# Nanobody substitutions on a helical chemotaxis protein, read contact by contact

Lys160 is the residue to look at first. It is a positively charged side chain at the edge of a target surface made largely of alanine, leucine, valine and methionine, and the nanobody meets it with Asp54, in CDR2, through a salt bridge. The target is a chemotaxis protein from *Chromatium okenii*, possibly one domain of it. The structures are predictions, and each binding verdict comes from how the predicted interface scored; nothing was measured.

Target sequence: MFKFPDGTKQRIQSLSQPHESMTNVMLRAINLLERSIDQSIPINTELESTESISVNTRIDSIEASMTQIDKMFEDVLNQLAAMQASFAAFEVRLSAIEAGAVSELTSVKEVSLDVRLVAVAMKAAKKTNEEIQAYIGNATGKRFSFSFKQNLSNNLENWKRAADKQL

Starting nanobody: QVQLQESGGGLVQAGGSLRLSCAASGITIKDQLLAWYRQTPGKQRERIAIIFGDGTTFYVDSVKGRFTISRDDAKNTMYLQMNSLIPEDTAVYYCNLLYLSGSSVTQFWGRGTQVTVSS

The predicted pose of the binder on its target:
């Protein structure tokens, strides 16, 4: 029973011809080694010629597959480079937005009493939430998070109830 | 042309009453935010009462229980009933309209009316 060192089995398998058993590949390899050592035993030219042609065909096939794999890796690397360039451009755009004068509202306390009173008055006048958000954004110089937009109606009710205490 | 015209000011003894009116022309006050302000010499203008389009009102502590803001949208006029007047109420009283158009707000002011409360 053959036990191969790590990597030897793969090398032998890569040398096998179509329909050639691993035993036959190993016998060919052993014969080549013995001839290297002895130097007095000629290799069977007809058998070796047939095996050499088959081995060359398999080597050519492996090289073609390796070339295609190399092209696939090159394509993947080019796609990764394009993605990295896109992320870099996105980071520049995001940094410009963050530096570009409009911060996000993070707390209802950032909205002054005067702005709150107008916003509540707009609700009482049945303005849409979009109109009220636009007013608050323009008056504060800030934009809204999704969470703040979702809570607008509750904030307006709280501001109205608090107006008597805060006036 | 939009105009806010105050009337009803004047001289009154402490403990007396006055009723201020603010008549709007060239603009409709219905649904709009209305307020009364007052200003004493050397001080900034102070908002003392507001009334929303739905009739809800709010007052500063110094006038609560003594002053009543109201509106008559049919007459396009806002009022301030001022009772139990004290010398500290002496000021020029201004009508203020915040006109709500879409997401925009435009502010209009009256010329003011003098209220003088003698001791």
């Amino acid at each position: 029973m053959f036990k191969f060192p790590d990597g030897t089995k793969q090398r032998i398998q890569s040398l096998s011809q179509p329909h050639e058993s691993m035993t036959n590949v190993m016998l060919r390899a052993i014969n080549l080694l013995e001839r290297s050592i002895d130097q007095s035993i000629p290799i069977n030219t007809e058998l070796e010629s047939t095996e050499s042609i088959s081995v060359n065909t398999r080597i050519d096939s492996i090289e073609a597959s390796m070339t295609q794999i190399d092209k696939m890796f090159e394509d993947v690397l080019n796609q990764l480079a394009a993605m990295q360039a896109s992320f870099a451009a996105f980071e520049v755009r995001l940094s410009a937005i963050e530096a570009g004068a409009v911060s996000e509202l993070t707390s209802v306390k950032e909205v002054s009493l005067d702005v709150r009173l107008v916003a509540v008055a707009m609700k009482a006048a049945k303005k849409t939430n979009e109109e009220i958000q636009a007013y608050i954004g323009n008056a504060t110089g800030k934009r809204f998070s999704f969470s703040f937009k979702q809570n607008l109606s509750n904030n307006l009710e709280n501001w109205k109830r608090a107006a008597d205490k805060q006036l | 042309q939009v105009q806010l015209q105050e009337s009803g000011g004047g001289l009154v003894q402490a403990g007396g009453s006055l009723r201020l009116s603010c008549a709007a022309s060239g603009i409709t006050i219905k649904d709009q935010l209305l307020a009364w302000y007052r200003q004493t010499p050397g001080k900034q203008r102070e908002r003392i009462a507001i009334i929303f389009g739905d009739g809800t009102t709010f007052y500063v502590d110094s006038v609560k229980g003594r002053f009543t803001i109201s509106r008559d949208d049919a007459k396009n006029t806002m009022y301030l009933q001022m009772n139990s007047l004290i010398p500290e109420d002496t000021a020029v009283y201004y009508c203020n309209l915040l006109y709500l158009s879409g997401s925009s707000v435009t502010q209009f002011w009256g010329r003011g009316t003098q209220v003088t409360v003698s001791s």

Numbering runs straight along each chain, not by an antibody scheme.

In the starting design, CDR2 also placed Ile50 on the target's Leu117 and Leu167, and Phe52 on Val120. Leu33 in CDR1 covered Val118 and Ala121. In CDR3, Leu100 sat on Ala121 and Met122, and Val105 on Val118 and Tyr135. Two framework residues added salt bridges: Arg47 to Asp114 and Lys64 to Asp164.

Each step below was built on the best design so far.

## Step 1: phenylalanine 58 to serine, glycine 102 to tyrosine, serine 103 to methionine

The complex formed by the target and the binder bearing all three substitutions was likely tighter than with the starting design, so they were carried forward. In CDR2, Phe58 had rested on the target's Ala163 and Asp164; Ser58 hydrogen-bonded to Asp164 instead. In CDR3, Gly102 had made only faint contacts, while Tyr102 covered Ala134 and its backbone bonded to Ser86. Ser103 had touched Glu131 and Ala134; Met103 reached Phe90, Ala134 and Asn138, with a backbone hydrogen bond to Asn138. Methionine's longer, nonpolar side chain probably suits Phe90 and Ala134 better than serine does, though the whole binder also shifted and no single change can take the credit.

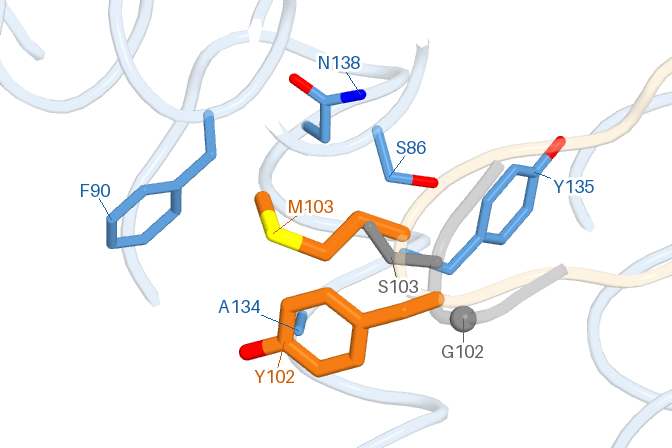
Close-up of serine 103 to methionine and glycine 102 to tyrosine, with the old binder laid onto the new pose: old side chains gray, new ones orange, and target residues Ser86, Phe90, Ala134, Tyr135 and Asn138 blue. Dashes in these pictures mark polar contacts in a single prediction; the text follows the consensus of the predictions, so the two can differ.

## Step 2: isoleucine 50 to threonine, tyrosine 99 to aspartate, methionine 103 to leucine

This variant was built from the best design so far. Toward the target, it was predicted to be a much weaker binder, and the substitutions were dropped. Ile50 had packed against the target's Leu167, and Thr50 hardly reached it. Tyr99, in CDR3, had covered Ala82; Asp99 held no lasting contact. Leu103 lost the hold on Phe90 and Asn138, including the backbone hydrogen bond. A likely reason is that smaller or more polar side chains gave up nonpolar contact, but the three effects can't be separated.

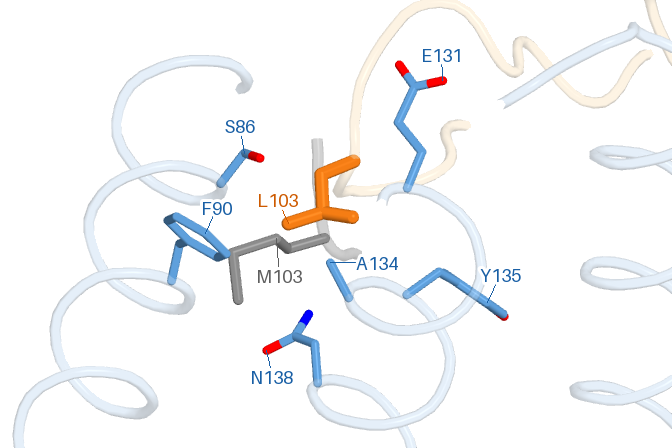
Close-up of methionine 103 to leucine, with target residues Ser86, Phe90, Glu131, Ala134, Tyr135 and Asn138.

## Step 3: threonine 28 to asparagine, tyrosine 99 to methionine, leucine 100 to glutamate

In the event of these three substitutions, affinity for the target will probably decrease, and by a wide margin; none was kept. Thr28, in CDR1, had a backbone hydrogen bond to the target's Asp75 that Asn28 lost. Met99 gave up Ala82 for a weak touch on Val118. Leu100 had covered Ala121 and Met122, whereas Glu100 met Met122 and Tyr135. The pose moved, and Phe52 came away from Leu117 and Ala124. A charged glutamate is probably a poor fit for so nonpolar a patch.

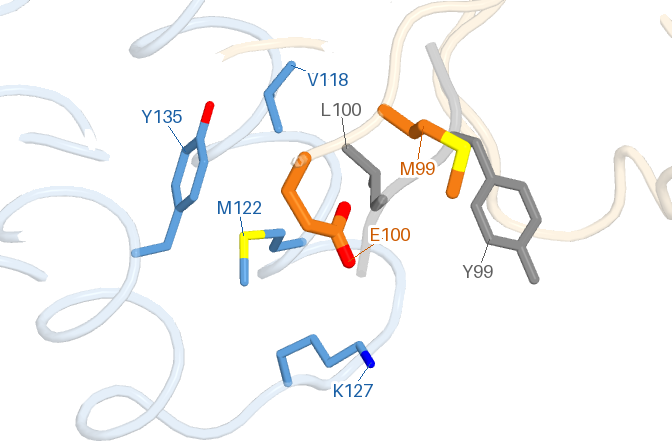
Close-up of leucine 100 to glutamate and tyrosine 99 to methionine, with the old binder laid onto the new pose and target residues Val118, Met122, Lys127 and Tyr135.

## Step 4: aspartate 54 to threonine, leucine 100 to phenylalanine

The complex formed by the target and the binder bearing Thr54 and Phe100 was likely far looser than with the best design so far, which stayed unchanged. Asp54 had rested on the target's Ala124 and paired with Lys160, and Leu100 had covered Ala121 and Met122. The variant's predicted pose was too uncertain to read new contacts from. Threonine carries no charge, so it could not have kept the salt bridge, which may be part of the loss.

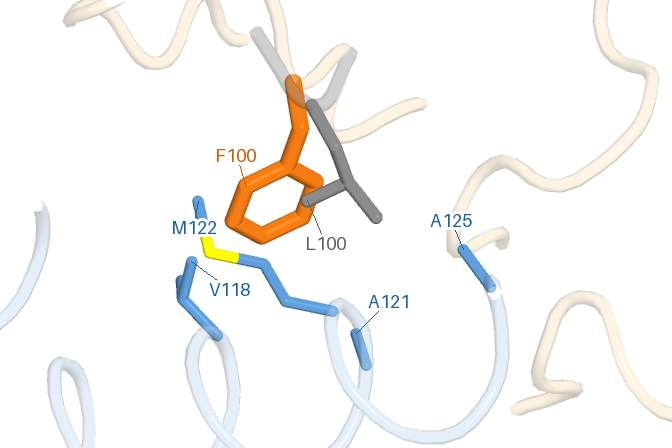
Close-up of leucine 100 to phenylalanine, with the variant laid onto the earlier design's pose and target residues Val118, Ala121, Met122 and Ala125.

## Step 5: serine 58 to proline, leucine 98 to alanine

This variant was built from the best design so far. Toward the target, it was predicted to be the stronger binder, and both substitutions were carried forward. Pro58 gave up serine's hydrogen bonds to Asp164 and instead lay against the target's Ala163, Asp164 and Leu167. Leu98, in CDR3, had only grazed Val118, and Ala98 made no steady contact. Nearby, Ile50 picked up Leu117. Nonpolar proline probably sits well beside Ala163 and Leu167, though the pair was tested only together.

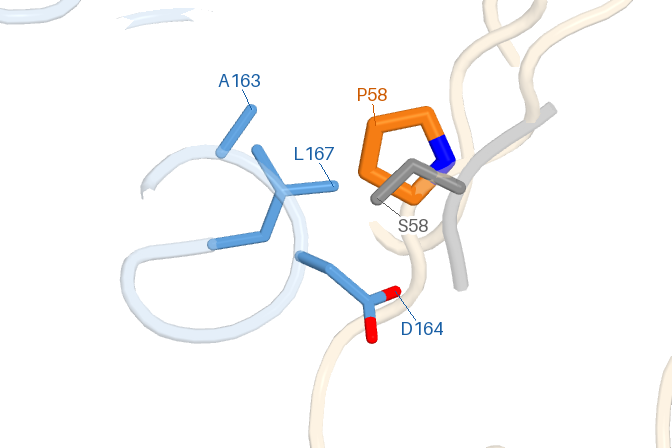
Close-up of serine 58 to proline, with target residues Ala163, Asp164 and Leu167.

## Step 6: aspartate 54 to serine, tyrosine 59 to arginine, valine 105 to leucine

In the event of these substitutions, affinity for the target will probably decrease sharply, so the best design so far stood. Before them, Asp54 paired with the target's Lys160, Tyr59 in CDR2 made a slight contact with Leu167, and Val105 in CDR3 packed against Val118 and Tyr135. No trustworthy pose came back for the variant. Serine, like threonine at this position, has no charge to offer Lys160, which plausibly contributed.

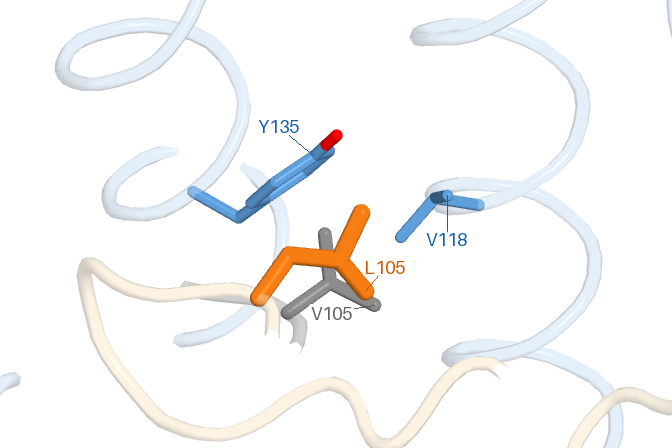
Close-up of valine 105 to leucine, with the variant laid onto the earlier design's pose and target residues Val118 and Tyr135.

## Step 7: tyrosine 59 to leucine, leucine 100 to tyrosine, serine 101 to asparagine

The complex formed by the target and the binder bearing these three substitutions was likely much looser than with the best design so far, and they were dropped. Leu59 still made only slight contacts, now with the target's Asp164 and Leu167. Tyr100 kept Met122 and added Lys127 but lost Ala121. Asn101, in CDR3, packed against Ala82 and took up a backbone hydrogen bond to Ser86, while Tyr102 lost its own. With contacts both won and lost, the list doesn't account for so large a drop.

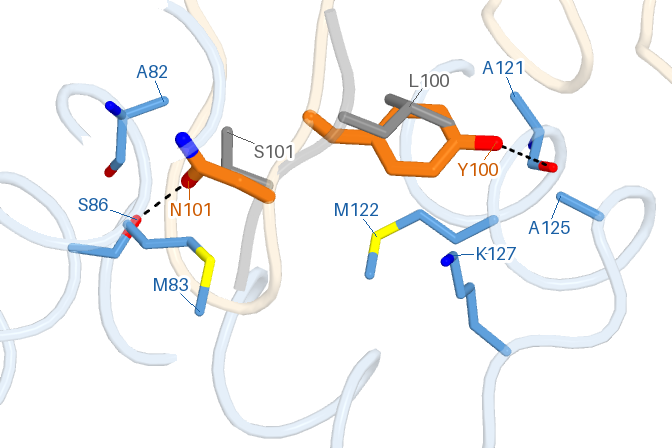
Close-up of leucine 100 to tyrosine and serine 101 to asparagine, with target residues Ala82, Met83, Ser86, Ala121, Met122, Ala125 and Lys127.

## Step 8: proline 58 to histidine, leucine 100 to tryptophan

This variant was built from the best design so far. Toward the target, it was predicted to be a far weaker binder, and neither substitution was kept. His58 hydrogen-bonded to the target's Asp164 but no longer covered Leu167. Trp100 held on to Ala121 and Met122 and extended to Ala125 and Lys127. Tyr102 lost its backbone bond to Ser86. Trp100 touched more of the target than leucine had, so contacts alone don't explain the result.

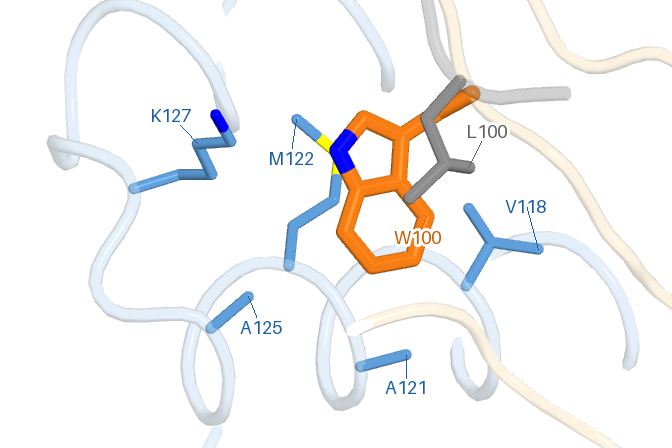
Close-up of leucine 100 to tryptophan, with target residues Val118, Ala121, Met122, Ala125 and Lys127.

## Step 9: phenylalanine 52 to valine, tyrosine 59 to glycine, serine 101 to asparagine

In the event of these substitutions, affinity for the target will probably decrease by a large amount; the best design so far remained in place. Phe52 had been packed against the target's Val120 and Ala121, while Tyr59 and Ser101 made only slight contacts. The variant's pose could not be trusted, so its new contacts are unknown. Valine is much smaller than phenylalanine and probably covers less of that nonpolar surface.

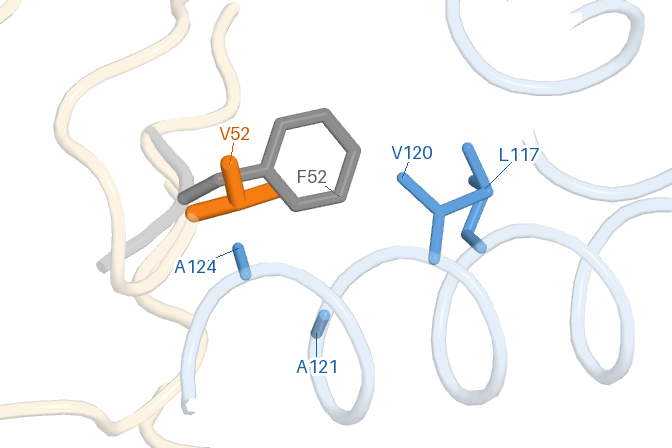
Close-up of phenylalanine 52 to valine, with the variant laid onto the earlier design's pose and target residues Leu117, Val120, Ala121 and Ala124.

## Step 10: aspartate 31 to methionine, proline 58 to tyrosine, valine 105 to leucine

The complex formed by the target and the binder bearing these substitutions was likely much looser than with the best design so far, and all three were discarded. Asp31, in CDR1, had sat against the target's Ala125, Pro58 against Ala163, Asp164 and Leu167, and Val105 against Val118 and Tyr135. No reliable pose emerged to show what replaced them. Tyrosine is far bulkier than proline and may have crowded its spot, but that is only one of three candidates.

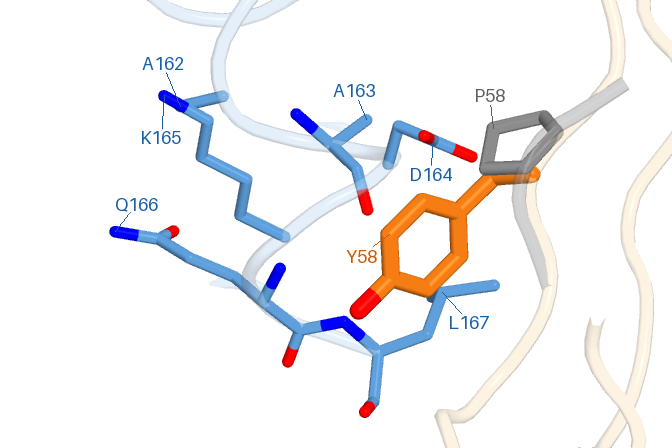
Close-up of proline 58 to tyrosine, with the variant laid onto the earlier design's pose and target residues Ala162, Ala163, Asp164, Lys165, Gln166 and Leu167.

## Step 11: leucine 33 to isoleucine, tyrosine 102 to aspartate, methionine 103 to tryptophan

This variant was built from the best design so far. Toward the target, it was predicted to be a much weaker binder, and it went no further. Leu33 had covered the target's Val118 and Ala121. Tyr102 had lain against Glu131 and Ala134, and Met103 against Phe90, Arg93, Ala134 and Asn138. The new pose was too unsure to interpret. Asp102 would bring a negative charge close to Glu131, also negative, which is a plausible part of the trouble.

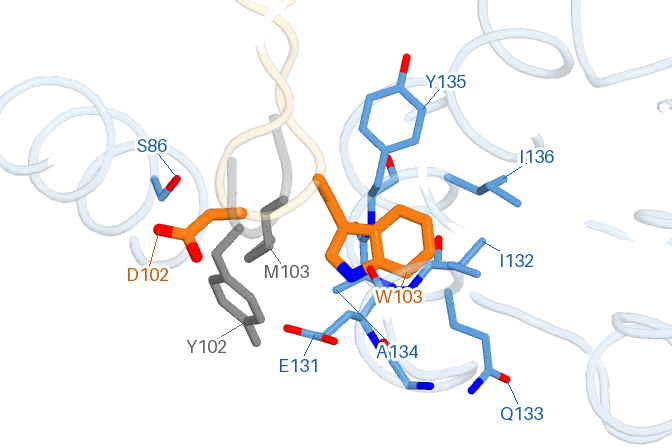
Close-up of methionine 103 to tryptophan and tyrosine 102 to aspartate, with the variant laid onto the earlier design's pose and target residues Ser86, Glu130, Glu131, Ile132, Gln133, Ala134, Tyr135 and Ile136.

## Step 12: tyrosine 102 to leucine, serine 104 to threonine, valine 105 to tyrosine

In the event of these substitutions, affinity for the target will probably decrease strongly, so none was carried forward. Leu102 still met the target's Glu131 but lost Ala134 and the backbone hydrogen bond to Ser86. Ser104, in CDR3, had hydrogen-bonded to Ser86; Thr104 only brushed Tyr135 and Asn138. Tyr105 kept valine's contacts with Val118 and Tyr135. The lost links to Ser86 probably mattered, though the blame can't be divided.

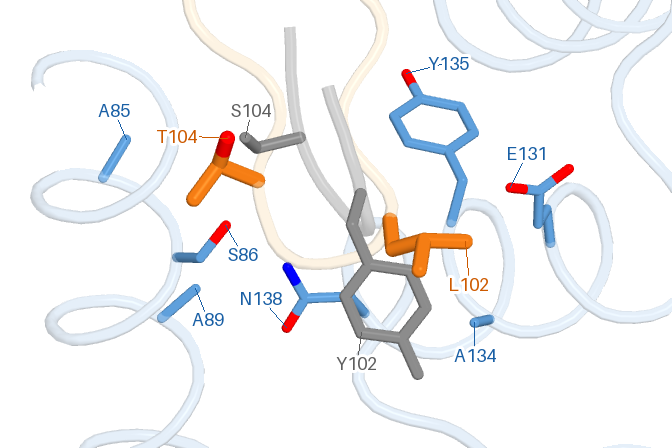
Close-up of tyrosine 102 to leucine and serine 104 to threonine, with target residues Ala85, Ser86, Ala89, Glu131, Ala134, Tyr135 and Asn138.

## Step 13: isoleucine 50 to glutamine, aspartate 54 to glycine, tyrosine 99 to valine

The complex formed by the target and the binder bearing these substitutions was likely far looser than with the best design so far, which was left as it was. Ile50 had packed on the target's Leu117 and Leu167, Asp54 had paired with Lys160, and Tyr99 had touched Gln79 and Ala82 lightly. The variant's pose was not dependable. Polar glutamine probably suits two leucines poorly, and glycine has no side chain with which to pair with Lys160.

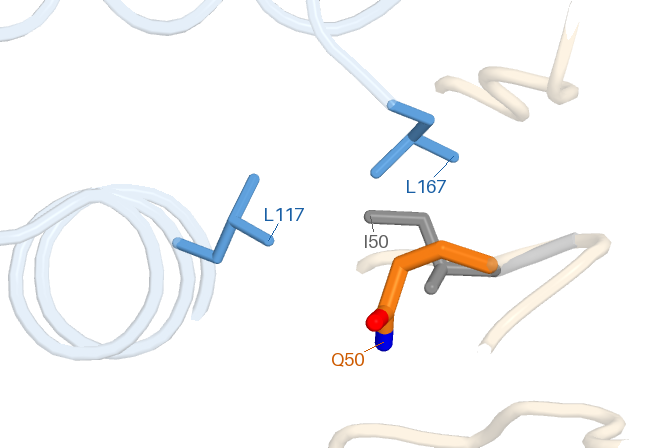
Close-up of isoleucine 50 to glutamine, with the variant laid onto the earlier design's pose and target residues Leu117 and Leu167.

## Step 14: threonine 28 to serine, tyrosine 59 to isoleucine, serine 104 to asparagine

This variant was built from the best design so far. Toward the target, it was predicted to be neither stronger nor weaker, to within a small margin, and the earlier design was retained. Ser28 made the same slight contact with the target's Asp75 as threonine had. Ile59 gained a backbone hydrogen bond to Asp164. Asn104 lost serine's hydrogen bond to Ser86 and made several weak contacts instead, and Leu33 let go of Val118. Gains and losses may simply have balanced.

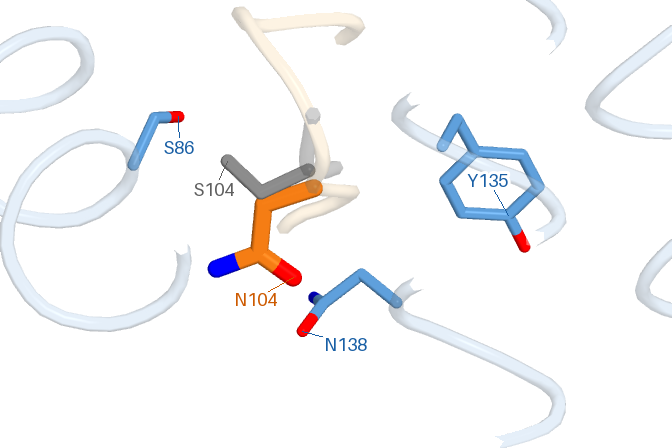
Close-up of serine 104 to asparagine, with target residues Ser86, Tyr135 and Asn138.

## Step 15: isoleucine 27 to lysine, aspartate 54 to glutamate, methionine 103 to phenylalanine

In the event of these substitutions, affinity for the target will probably decrease markedly, and all three were dropped. Lys27, in CDR1, barely met the target's Asp75, as isoleucine had. Glu54 has aspartate's charge and kept both Ala124 and the Lys160 salt bridge. Phe103 packed on Ser86 and Ala134 but lost Phe90, Arg93 and Asn138. The visible losses therefore cluster around position 103, which makes it a suspect, not a proven cause.

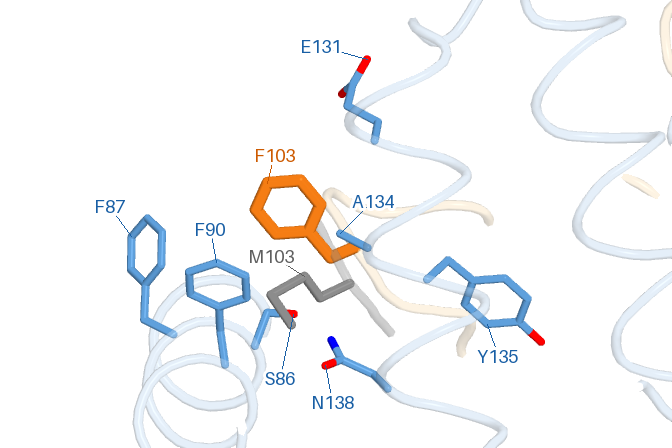
Close-up of methionine 103 to phenylalanine, with target residues Ser86, Phe87, Phe90, Glu131, Ala134, Tyr135 and Asn138.

## Step 16: proline 58 to alanine, tyrosine 99 to valine, serine 101 to arginine

The complex formed by the target and the binder bearing these substitutions was likely tighter than with the best design so far, so all three were carried forward. Ala58 kept the target's Ala163 and Asp164 but released Leu167. Val99 made no steady contact, and Arg101 only skimmed Asn78, Gln79, Ala82 and Met122. Meanwhile, Tyr59 gained a backbone hydrogen bond to Asp164, and Lys64 packed against the same residue. Closer engagement of Asp164 may have helped; the substituted side chains themselves show no obvious gain.

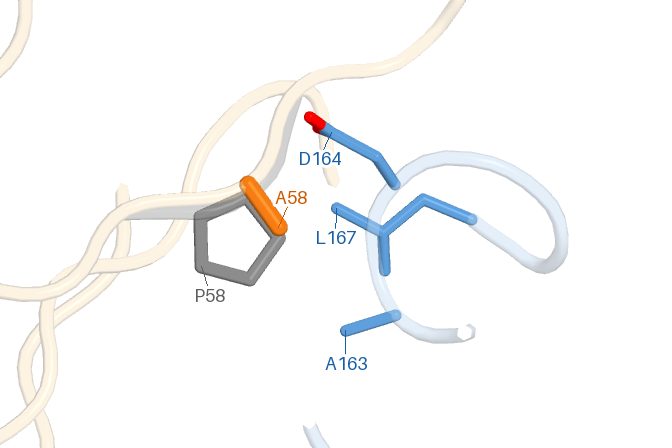
Close-up of proline 58 to alanine, with target residues Ala163, Asp164 and Leu167.

## Step 17: glycine 53 to serine, aspartate 54 to glutamine, serine 104 to tyrosine

This variant was built from the best design so far. Toward the target, it was predicted to be a far weaker binder, and the substitutions were rejected. Ser53, in CDR2, gained a hydrogen bond to the backbone of the target's Ala124. Gln54 was left with faint touches on Ala124 and Lys160, and Tyr104 packed on Ala82, Met83 and Ser86. The binder also shifted. Uncharged glutamine cannot form the salt bridge, a probable contributor.

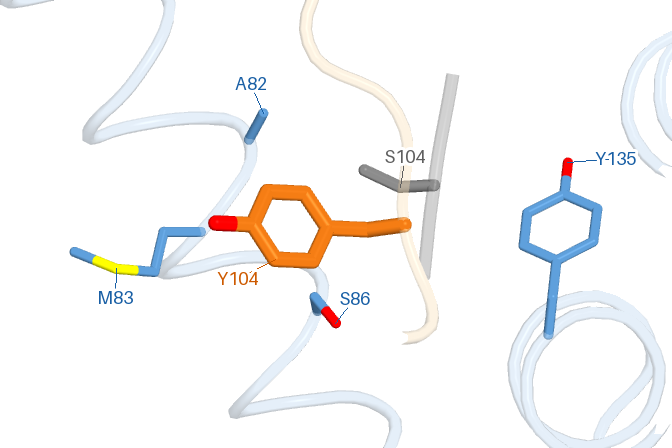
Close-up of serine 104 to tyrosine, with target residues Ala82, Met83, Ser86 and Tyr135.

## Step 18: aspartate 31 to leucine, leucine 33 to isoleucine, leucine 100 to proline

In the event of these substitutions, affinity for the target will probably decrease greatly, and the best design so far was kept. Asp31 had sat on the target's Ala125, Leu33 on Ala121, and Leu100 on Ala121 and Met122. With no dependable pose for the variant, the contacts can't say which change did the harm. Proline is smaller than leucine and probably covers less of Ala121 and Met122.

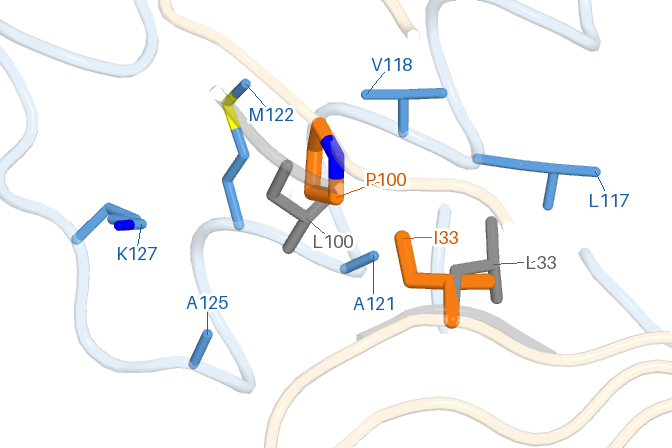
Close-up of leucine 100 to proline and leucine 33 to isoleucine, with the variant laid onto the earlier design's pose and target residues Leu117, Val118, Ala121, Met122, Ala125 and Lys127.

## The overall best design

The best design overall was the one from step 16, predicted to bind far better than the starting nanobody. It carries Ala58, Ala98, Val99, Arg101, Tyr102 and Met103.

Final nanobody: QVQLQESGGGLVQAGGSLRLSCAASGITIKDQLLAWYRQTPGKQRERIAIIFGDGTTAYVDSVKGRFTISRDDAKNTMYLQMNSLIPEDTAVYYCNLAVLRYMSVTQFWGRGTQVTVSS

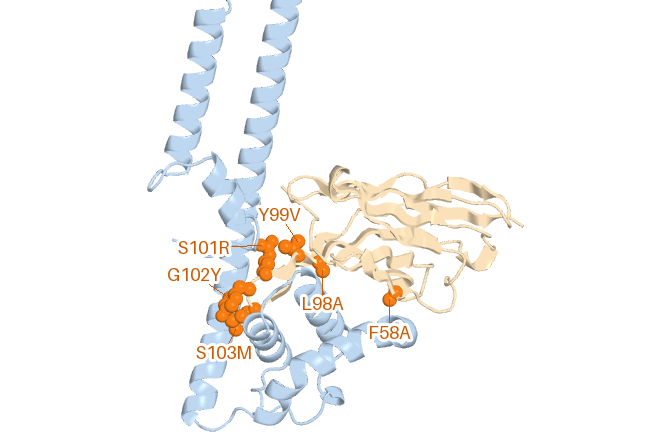
The whole final complex, with the target pale blue, the binder pale orange, and the side chains that differ from the start shown as orange spheres.

## What this target wants from a binder

The predictions favor a nonpolar core with charged contacts around it. In the binder, Leu33, Ile50, Phe52, Leu100 and Val105 cover the target's Leu117, Val118, Val120, Ala121, Met122 and Leu167. Every replacement tried at these five positions came in a variant predicted to be far weaker, including the conservative leucine 33 to isoleucine. At position 100, both larger and smaller side chains turned up in failures, so leucine is the safe choice.

Keep Asp54 opposite Lys160. Threonine, serine, glycine, glutamine and even glutamate all appeared in much weaker variants, although glutamate kept the salt bridge and had suspect company. Arg47 and Lys64, facing Asp114 and Asp164, were never varied.

Position 58 favors something small: serine, proline and alanine each arrived in an improvement, whereas histidine and tyrosine came with large losses. At 103, methionine looks best, since leucine, tryptophan and phenylalanine all accompanied declines. Tyr102 is worth keeping over aspartate or leucine.

The rim is more forgiving. Val99 appeared in both a failure and an improvement, and serine 28, isoleucine 59 and asparagine 104 together changed little. Because every step combined substitutions, these are leanings, not isolated effects. Avoid polar or charged side chains in the core, and avoid bulk at position 58.